Student: How does a nanobody grip a site that mixes exposed backbone and small polar side chains with aromatic rings and charges of both signs? The target is a DUF6429 domain-containing protein from unclassified Parabacteroides.

Target sequence: MKTIDEVKRDLTLILLYLNSWEEQAHVPYRRSWKGYDFDDIDKLIEQEFISGKHTSKSISFYEEGIAKAKELAKEYGIEV

Starting nanobody, numbered sequentially along the chain: EVQLVESGGGLVQAGGSLRLSCVASGIIDDNDDLAWYRQPPGNERDWVATILGTNTYYADSVKGRFTVSRDNAKNTLYLQMNSLEPEDTATYYCWDFLDDIWGQGTLVTVSS

Co-folded model of the target and the binder:
Amino acid sequence: MKTIDEVKRDLTLILLYLNSWEEQAHVPYRRSWKGYDFDDIDKLIEQEFISGKHTSKSISFYEEGIAKAKELAKEYGIEV
Amino acid sequence: EVQLVESGGGLVQAGGSLRLSCVASGIIDDNDDLAWYRQPPGNERDWVATILGTNTYYADSVKGRFTVSRDNAKNTLYLQMNSLEPEDTATYYCWDFLDDIWGQGTLVTVSS
């Protein structure tokens, strides 16, 4: 069973993905703007799902982060 | 606030090589997403290459000829350009797209 904090982090990664865009067509890197809880963002960076710094306005997805966001979206009943 | 400064541009003959540098005023590491773009005279800015963590990505027009890399100890992004063609003539820019910061550009002219 997931804790509330784990759920918040899952939803943060899902939202980052849903709001992301492809920087270059057919190249598997996507960007998304920040605007979420700093602790959740920091943990997602530690898990190597996304890149970013405290001072940056945006993050970029690693391929593993995209795969994880899609997996989590399915777990939460979200069509992606 | 991070600043980016490109250097290494110049005049080179077709078939030649150049290495461009982009020095950051702040610390860069594998969590920084950095790219090279170029703007040919009278044209829009085109994507060249991106480094994201340990992954590198290239535009089709430069694959096999250009190599992007970084040296985190020197806070520097590199673009090694080999087998240069006149069509590579452009002002080359580095871009920190996490912070949306561009360098001033360095001009590369490839003569036939």

Tutor: It has to satisfy polar groups as it displaces their water, while fitting nonpolar surfaces together. Every structure and outcome here comes from a prediction model, with no binding measured. Each trial is compared with the parent sequence, the best design up to that point.

Student: What does T54->K do in the binder's CDR2?

Tutor: It comes out level in the prediction, so the parent sequence stays. Neither threonine nor lysine keeps a steady hold on the target, and the added charge apparently finds no partner.

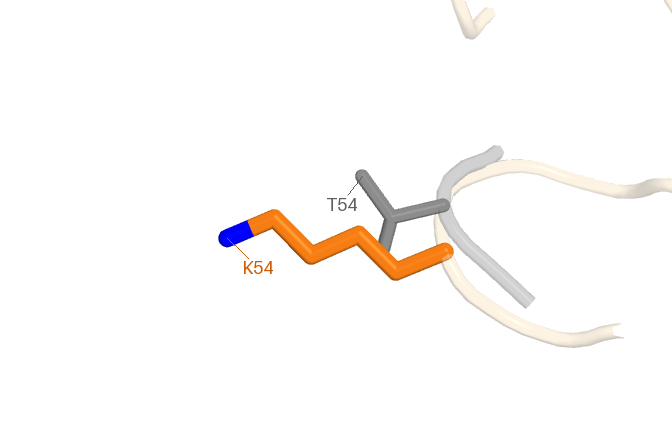
T54->K, with the old side chain gray and the new one orange; target residues, blue in the close-ups, are too distant to appear here. Throughout, dashed lines are the polar contacts of just the one model drawn; a bond that most other predictions lack is treated as absent in the text.

Student: And L98->G, in CDR3?

Tutor: That comes out ahead in the prediction and is carried forward. Leucine lies against target I59 and makes backbone hydrogen bonds with K57 and S58. Glycine gives up the I59 contact but keeps the backbone pairing, while binder L52 reaches target Y29 and some contacts with target Q24 and V27 disappear. Perhaps glycine's flexibility lets the loop pair with less strain.

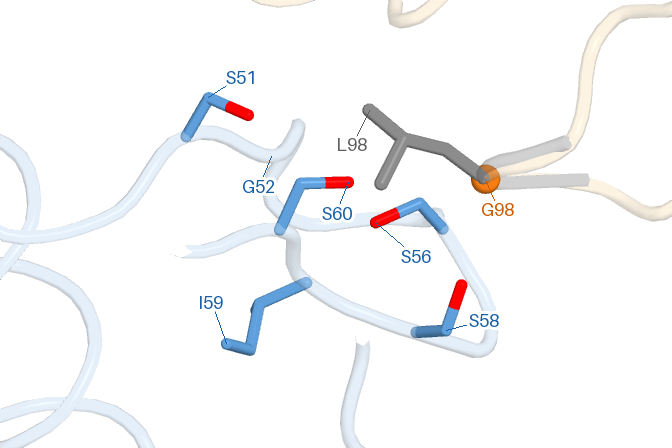
L98->G near target S56, S58, I59 and S60.

Student: What about D32->S, in CDR1?

Tutor: The prediction puts it ahead, and serine joins the parent sequence. Aspartate forms a salt bridge with target K53, which serine only grazes. However, binder D96 and D99 now bridge to that lysine, and binder N31 pairs with its backbone. The smaller residue may let its neighbors engage K53 more comfortably.

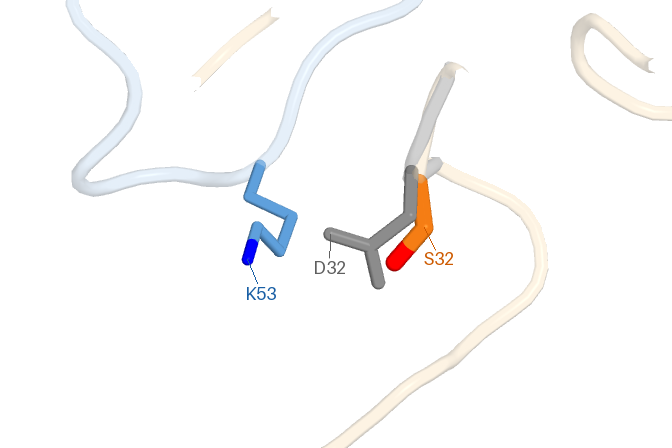
D32->S beside target K53.

Student: Next door, how does N31->W fare?

Tutor: It comes out behind and is dropped. Asparagine rests against target G52 and K53. Tryptophan keeps the K53 backbone bond and trades G52 for I45, but binder G98 loses its backbone pairing with target S58. The large ring may shift the binder enough to disturb CDR3.

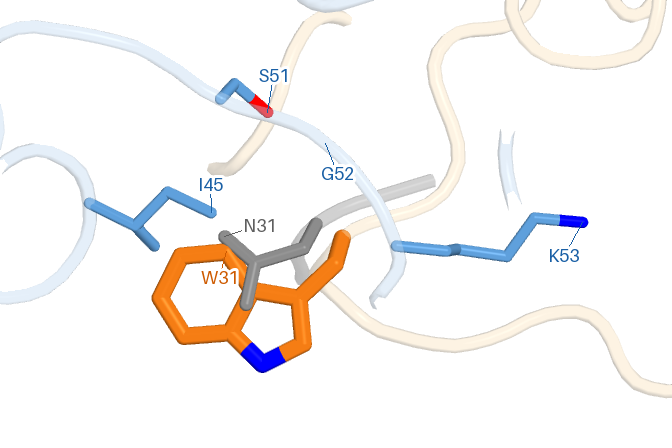
N31->W with target I45, S51, G52 and K53.

Student: Suppose D33->N in CDR1 comes with N55->R in CDR2?

Tutor: Together they come out ahead in the prediction, and both are kept. Binder D33 hydrogen-bonds to target S51 and S60, whereas N33 concentrates on S51, including its backbone; an amide can donate hydrogen bonds as well as accept them. R55 preserves the old asparagine's contact with target Y62 and adds salt bridges to E63 and E64, a natural match for that acidic helix. Either change could be responsible.

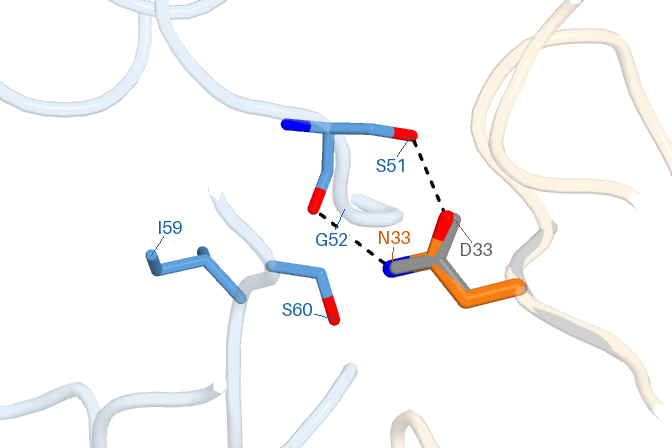
D33->N with target S51, G52, I59 and S60.

Student: What happens with L52->I in CDR2 and G98->K in CDR3?

Tutor: This pair falls far behind, leaving the parent sequence as it is. Isoleucine retains leucine's contacts with target Y29, S60 and Y62 but loses S51. Lysine lies against target T55 and S56, without glycine's backbone bonds to K57 and S58. Losing that pairing is the likelier cause, though the trial cannot separate the changes.

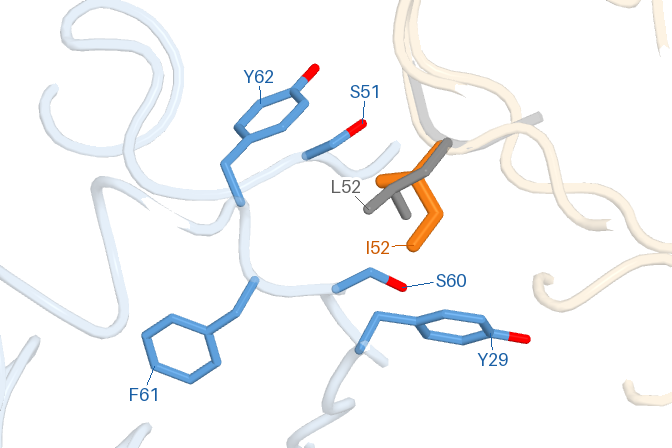
L52->I among target Y29, S51, S60 and Y62.

Student: Back in CDR1, what about N31->Y?

Tutor: It comes out about even and is not adopted. Tyrosine reaches target I45 and still touches G52 and K53, but of asparagine's backbone bonds to those residues, only the one to K53 survives. Unlike tryptophan, it leaves the CDR3 pairing intact, so this position seems to tolerate a smaller ring without profiting from it.

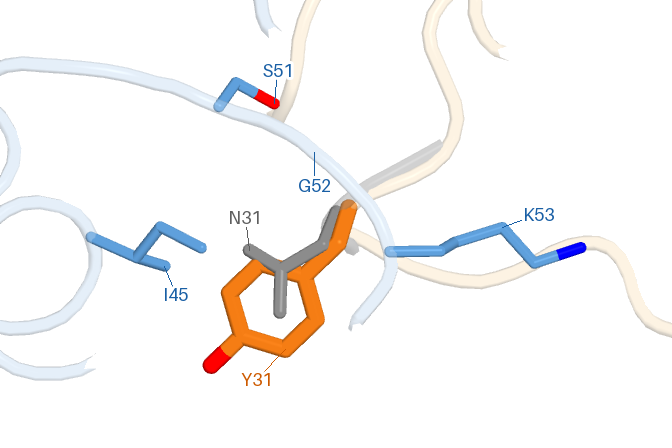
N31->Y with target I45, G52 and K53.

Student: And F97->L, in CDR3?

Tutor: The prediction is essentially unchanged, so phenylalanine stays. Both side chains nestle against target Y29 and R31, and the backbone bonds to R31 and S58 persist. Hydrophobic bulk appears sufficient here, aromatic or not.

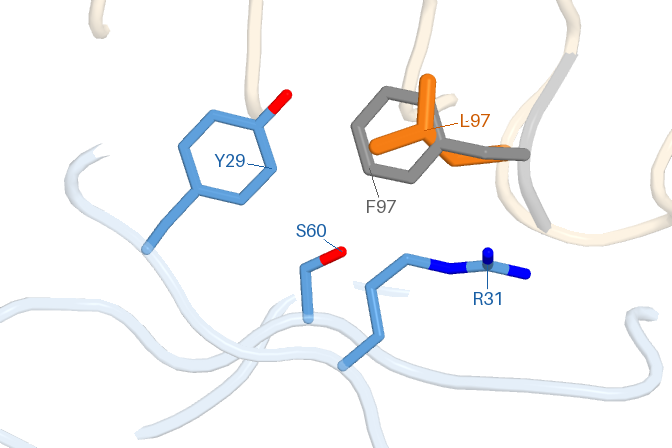
F97->L beside target Y29, R31 and S60.

Student: How about S32->D in CDR1 with G98->Y in CDR3?

Tutor: They come out far behind in the prediction and are discarded. Aspartate restores its salt bridge to target K53, but binder N31 loses its backbone pairing there. Tyrosine leans on target K53 and S56, and glycine's bonds to K57 and S58 vanish. Both loops lose backbone bonds, so both changes may contribute.

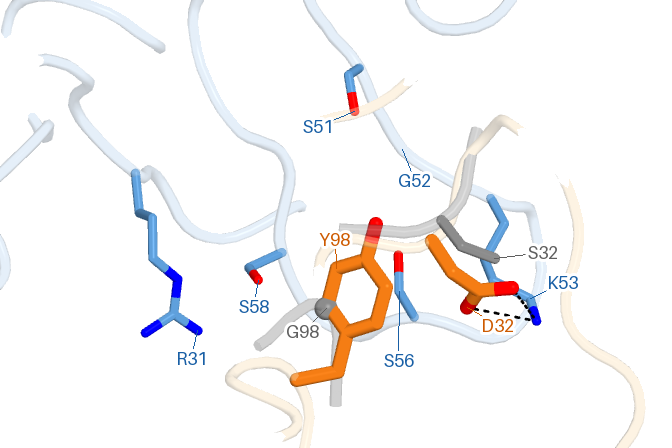
G98->Y and S32->D near target K53, S56 and S58.

Student: What does S32->Y do alone?

Tutor: It finishes behind, and serine remains. Tyrosine makes fuller contact with target K53 than serine does, yet binder I27 loses its hydrogen bond to K53, and binder D100 its salt bridge to target R31. Since serine also outperforms aspartate, a small side chain may best leave room around the lysine.

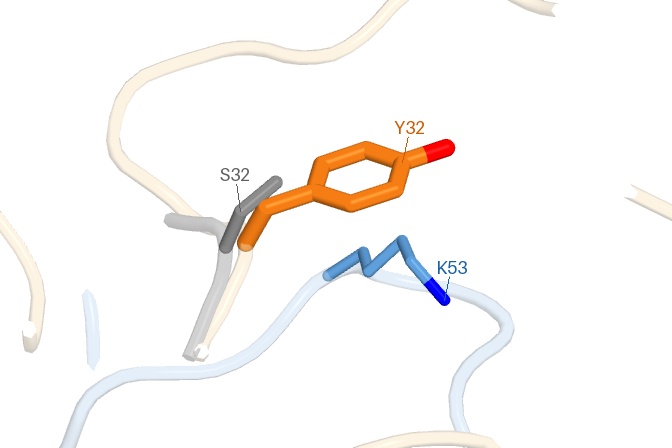
S32->Y beside target K53.

Student: And N33->H, one position along?

Tutor: Histidine comes out behind in the prediction, so asparagine is retained. The ring keeps the hydrogen bonds to target S51, adds one to S60, and touches G52 and I59. Meanwhile, binder F97 and G98 lose their backbone bonds to target S58. Its local gains plausibly come from crowding the strand that CDR3 binds.

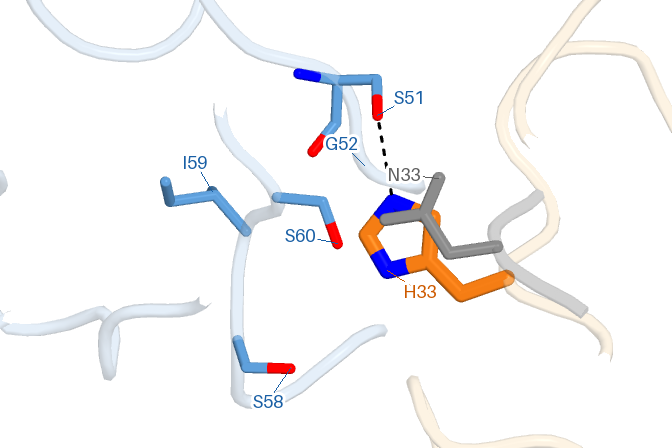
N33->H among target S51, G52, S58, I59 and S60.

Student: What about I28->F in CDR1 together with T50->V in CDR2?

Tutor: The prediction places them ahead, and both enter the parent sequence. Position 28 has no lasting target contact with either side chain. Threonine at 50 touches and hydrogen-bonds to target Y29; valine, similar in shape but nonpolar, sits against both P28 and Y29. Binder Y37 now supplies a hydrogen bond to Y29, and binder W95 also meets that ring.

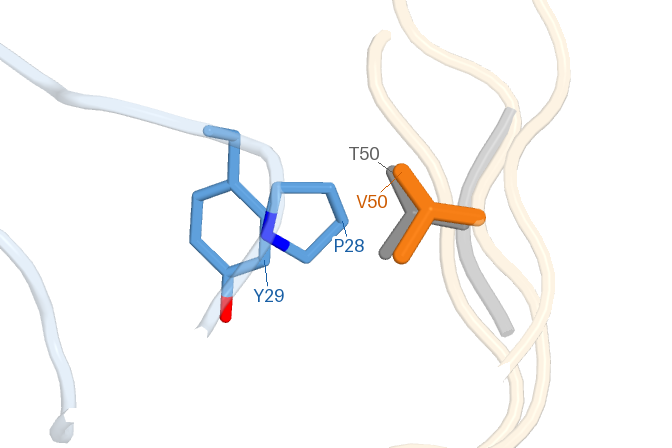
T50->V against target P28 and Y29.

Student: What if V50->T is made with F28 left in place?

Tutor: That comes out behind, so valine stays. Threonine touches target Y29 without hydrogen-bonding to it and loses P28, while binder D46 loses its bond to target Q24. This isolates a benefit from valine, probably because a methyl suits those rings better than a hydroxyl. Whether F28 helps remains open.

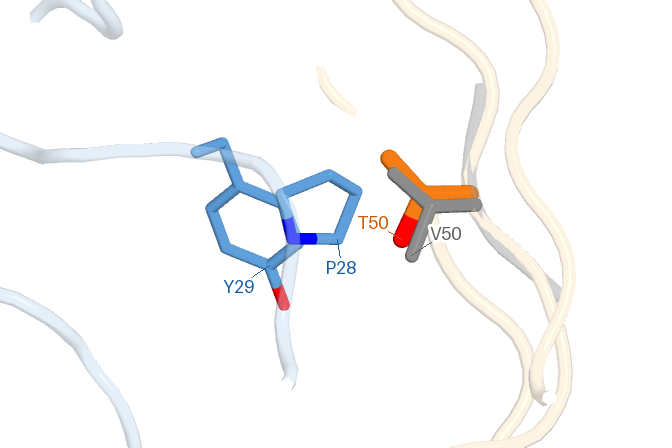
V50->T beside target P28 and Y29.

Student: How do G98->A and D99->S fare in CDR3?

Tutor: They land far behind in the prediction, and neither is kept. Alanine touches target S56 but lacks glycine's backbone bonds to K57 and S58. Serine lets go of the target, where aspartate contacts S56 and bonds to the K57 backbone. Lysine, tyrosine and alanine at 98 all coincide with lost pairing, but each comes with another change, and the original leucine does pair, so glycine is not the only residue that can.

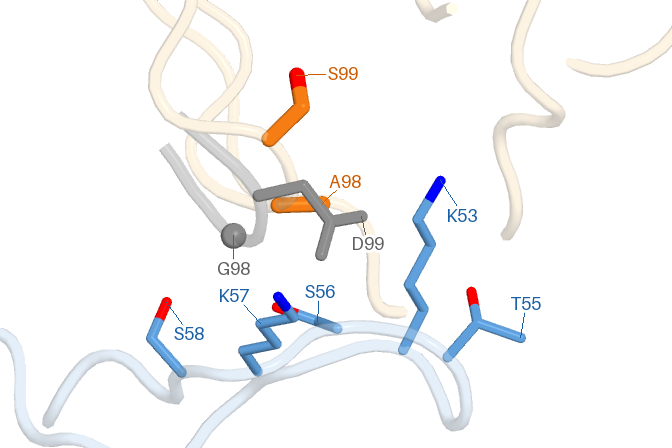
G98->A and D99->S along target S56, K57 and S58.

Student: And L52->S in CDR2 with D96->V in CDR3?

Tutor: These trail far behind, and the parent sequence stands. Leucine spans target Y29, S60 and Y62, while serine reaches only Y29. Aspartate at 96 just brushes target K53, and valine makes no stable contact. Uncovering that partly aromatic surface is a likely cost, though removing a negative charge near the lysine may matter too.

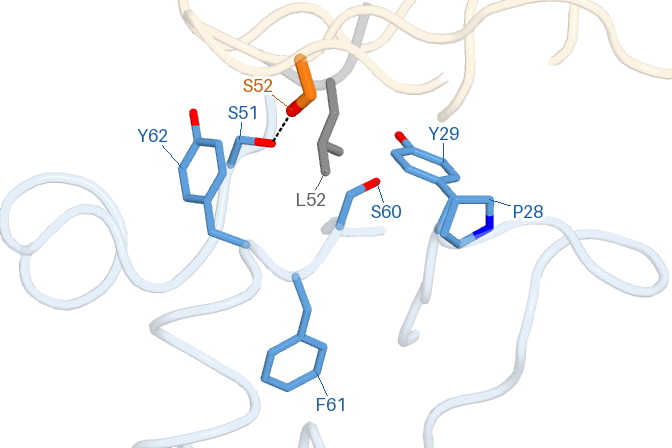
L52->S with target Y29, S60 and Y62.

Student: What about D29->P in CDR1 with R55->Y in CDR2?

Tutor: The pair comes out far behind in the prediction and is set aside. Proline touches target K53, as aspartate does, but binder N31 loses its backbone pairing with G52 and K53, perhaps because proline constrains the loop. Tyrosine keeps arginine's contact with target Y62 but cannot replace its salt bridge to E64. Either loss could account for the result.

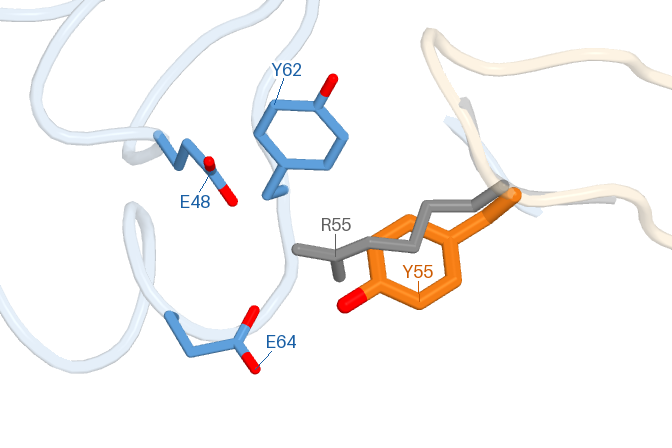
R55->Y near target E48, Y62 and E64.

Student: Which design is best overall?

Tutor: The one carrying I28->F, D32->S, D33->N, T50->V, N55->R and L98->G. It comes out far ahead of the start, with a confidently predicted interface.

Final sequence: EVQLVESGGGLVQAGGSLRLSCVASGIFDDNSNLAWYRQPPGNERDWVAVILGTRTYYADSVKGRFTVSRDNAKNTLYLQMNSLEPEDTATYYCWDFGDDIWGQGTLVTVSS

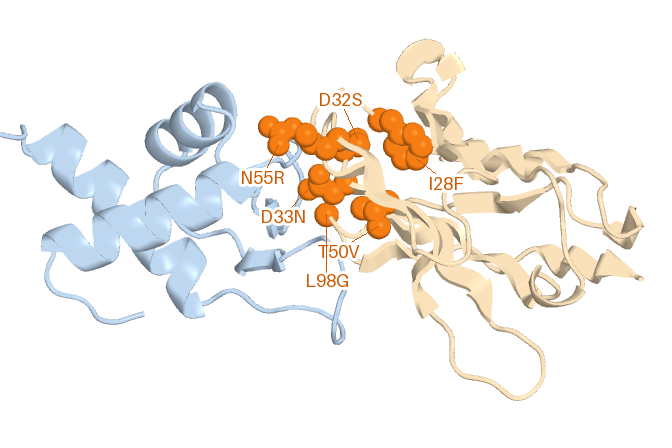
The final complex, with the target pale blue, the binder pale orange and side chains that differ from the start as orange spheres.

Student: So what does this target want from a binder?

Tutor: The predictions favor backbone pairing, from CDR3 to target K57 and S58 and from CDR1 to target G52 and K53. On the binder, glycine at 98 and serine at 32 seem to leave room for it, while asparagine at 33 offers a compact polar partner for target S51.

They also favor nonpolar cover around target P28, Y29 and Y62, from binder V50, L52, and phenylalanine or leucine at 97. Binder R55 near target E64 and binder D99 near the K57 backbone look worth keeping, though neither is tested alone.

They disfavor tryptophan at binder position 31, aspartate or tyrosine at 32, histidine at 33 and threonine at 50. Above all, they argue against gaining side-chain contacts at the expense of backbone hydrogen bonds.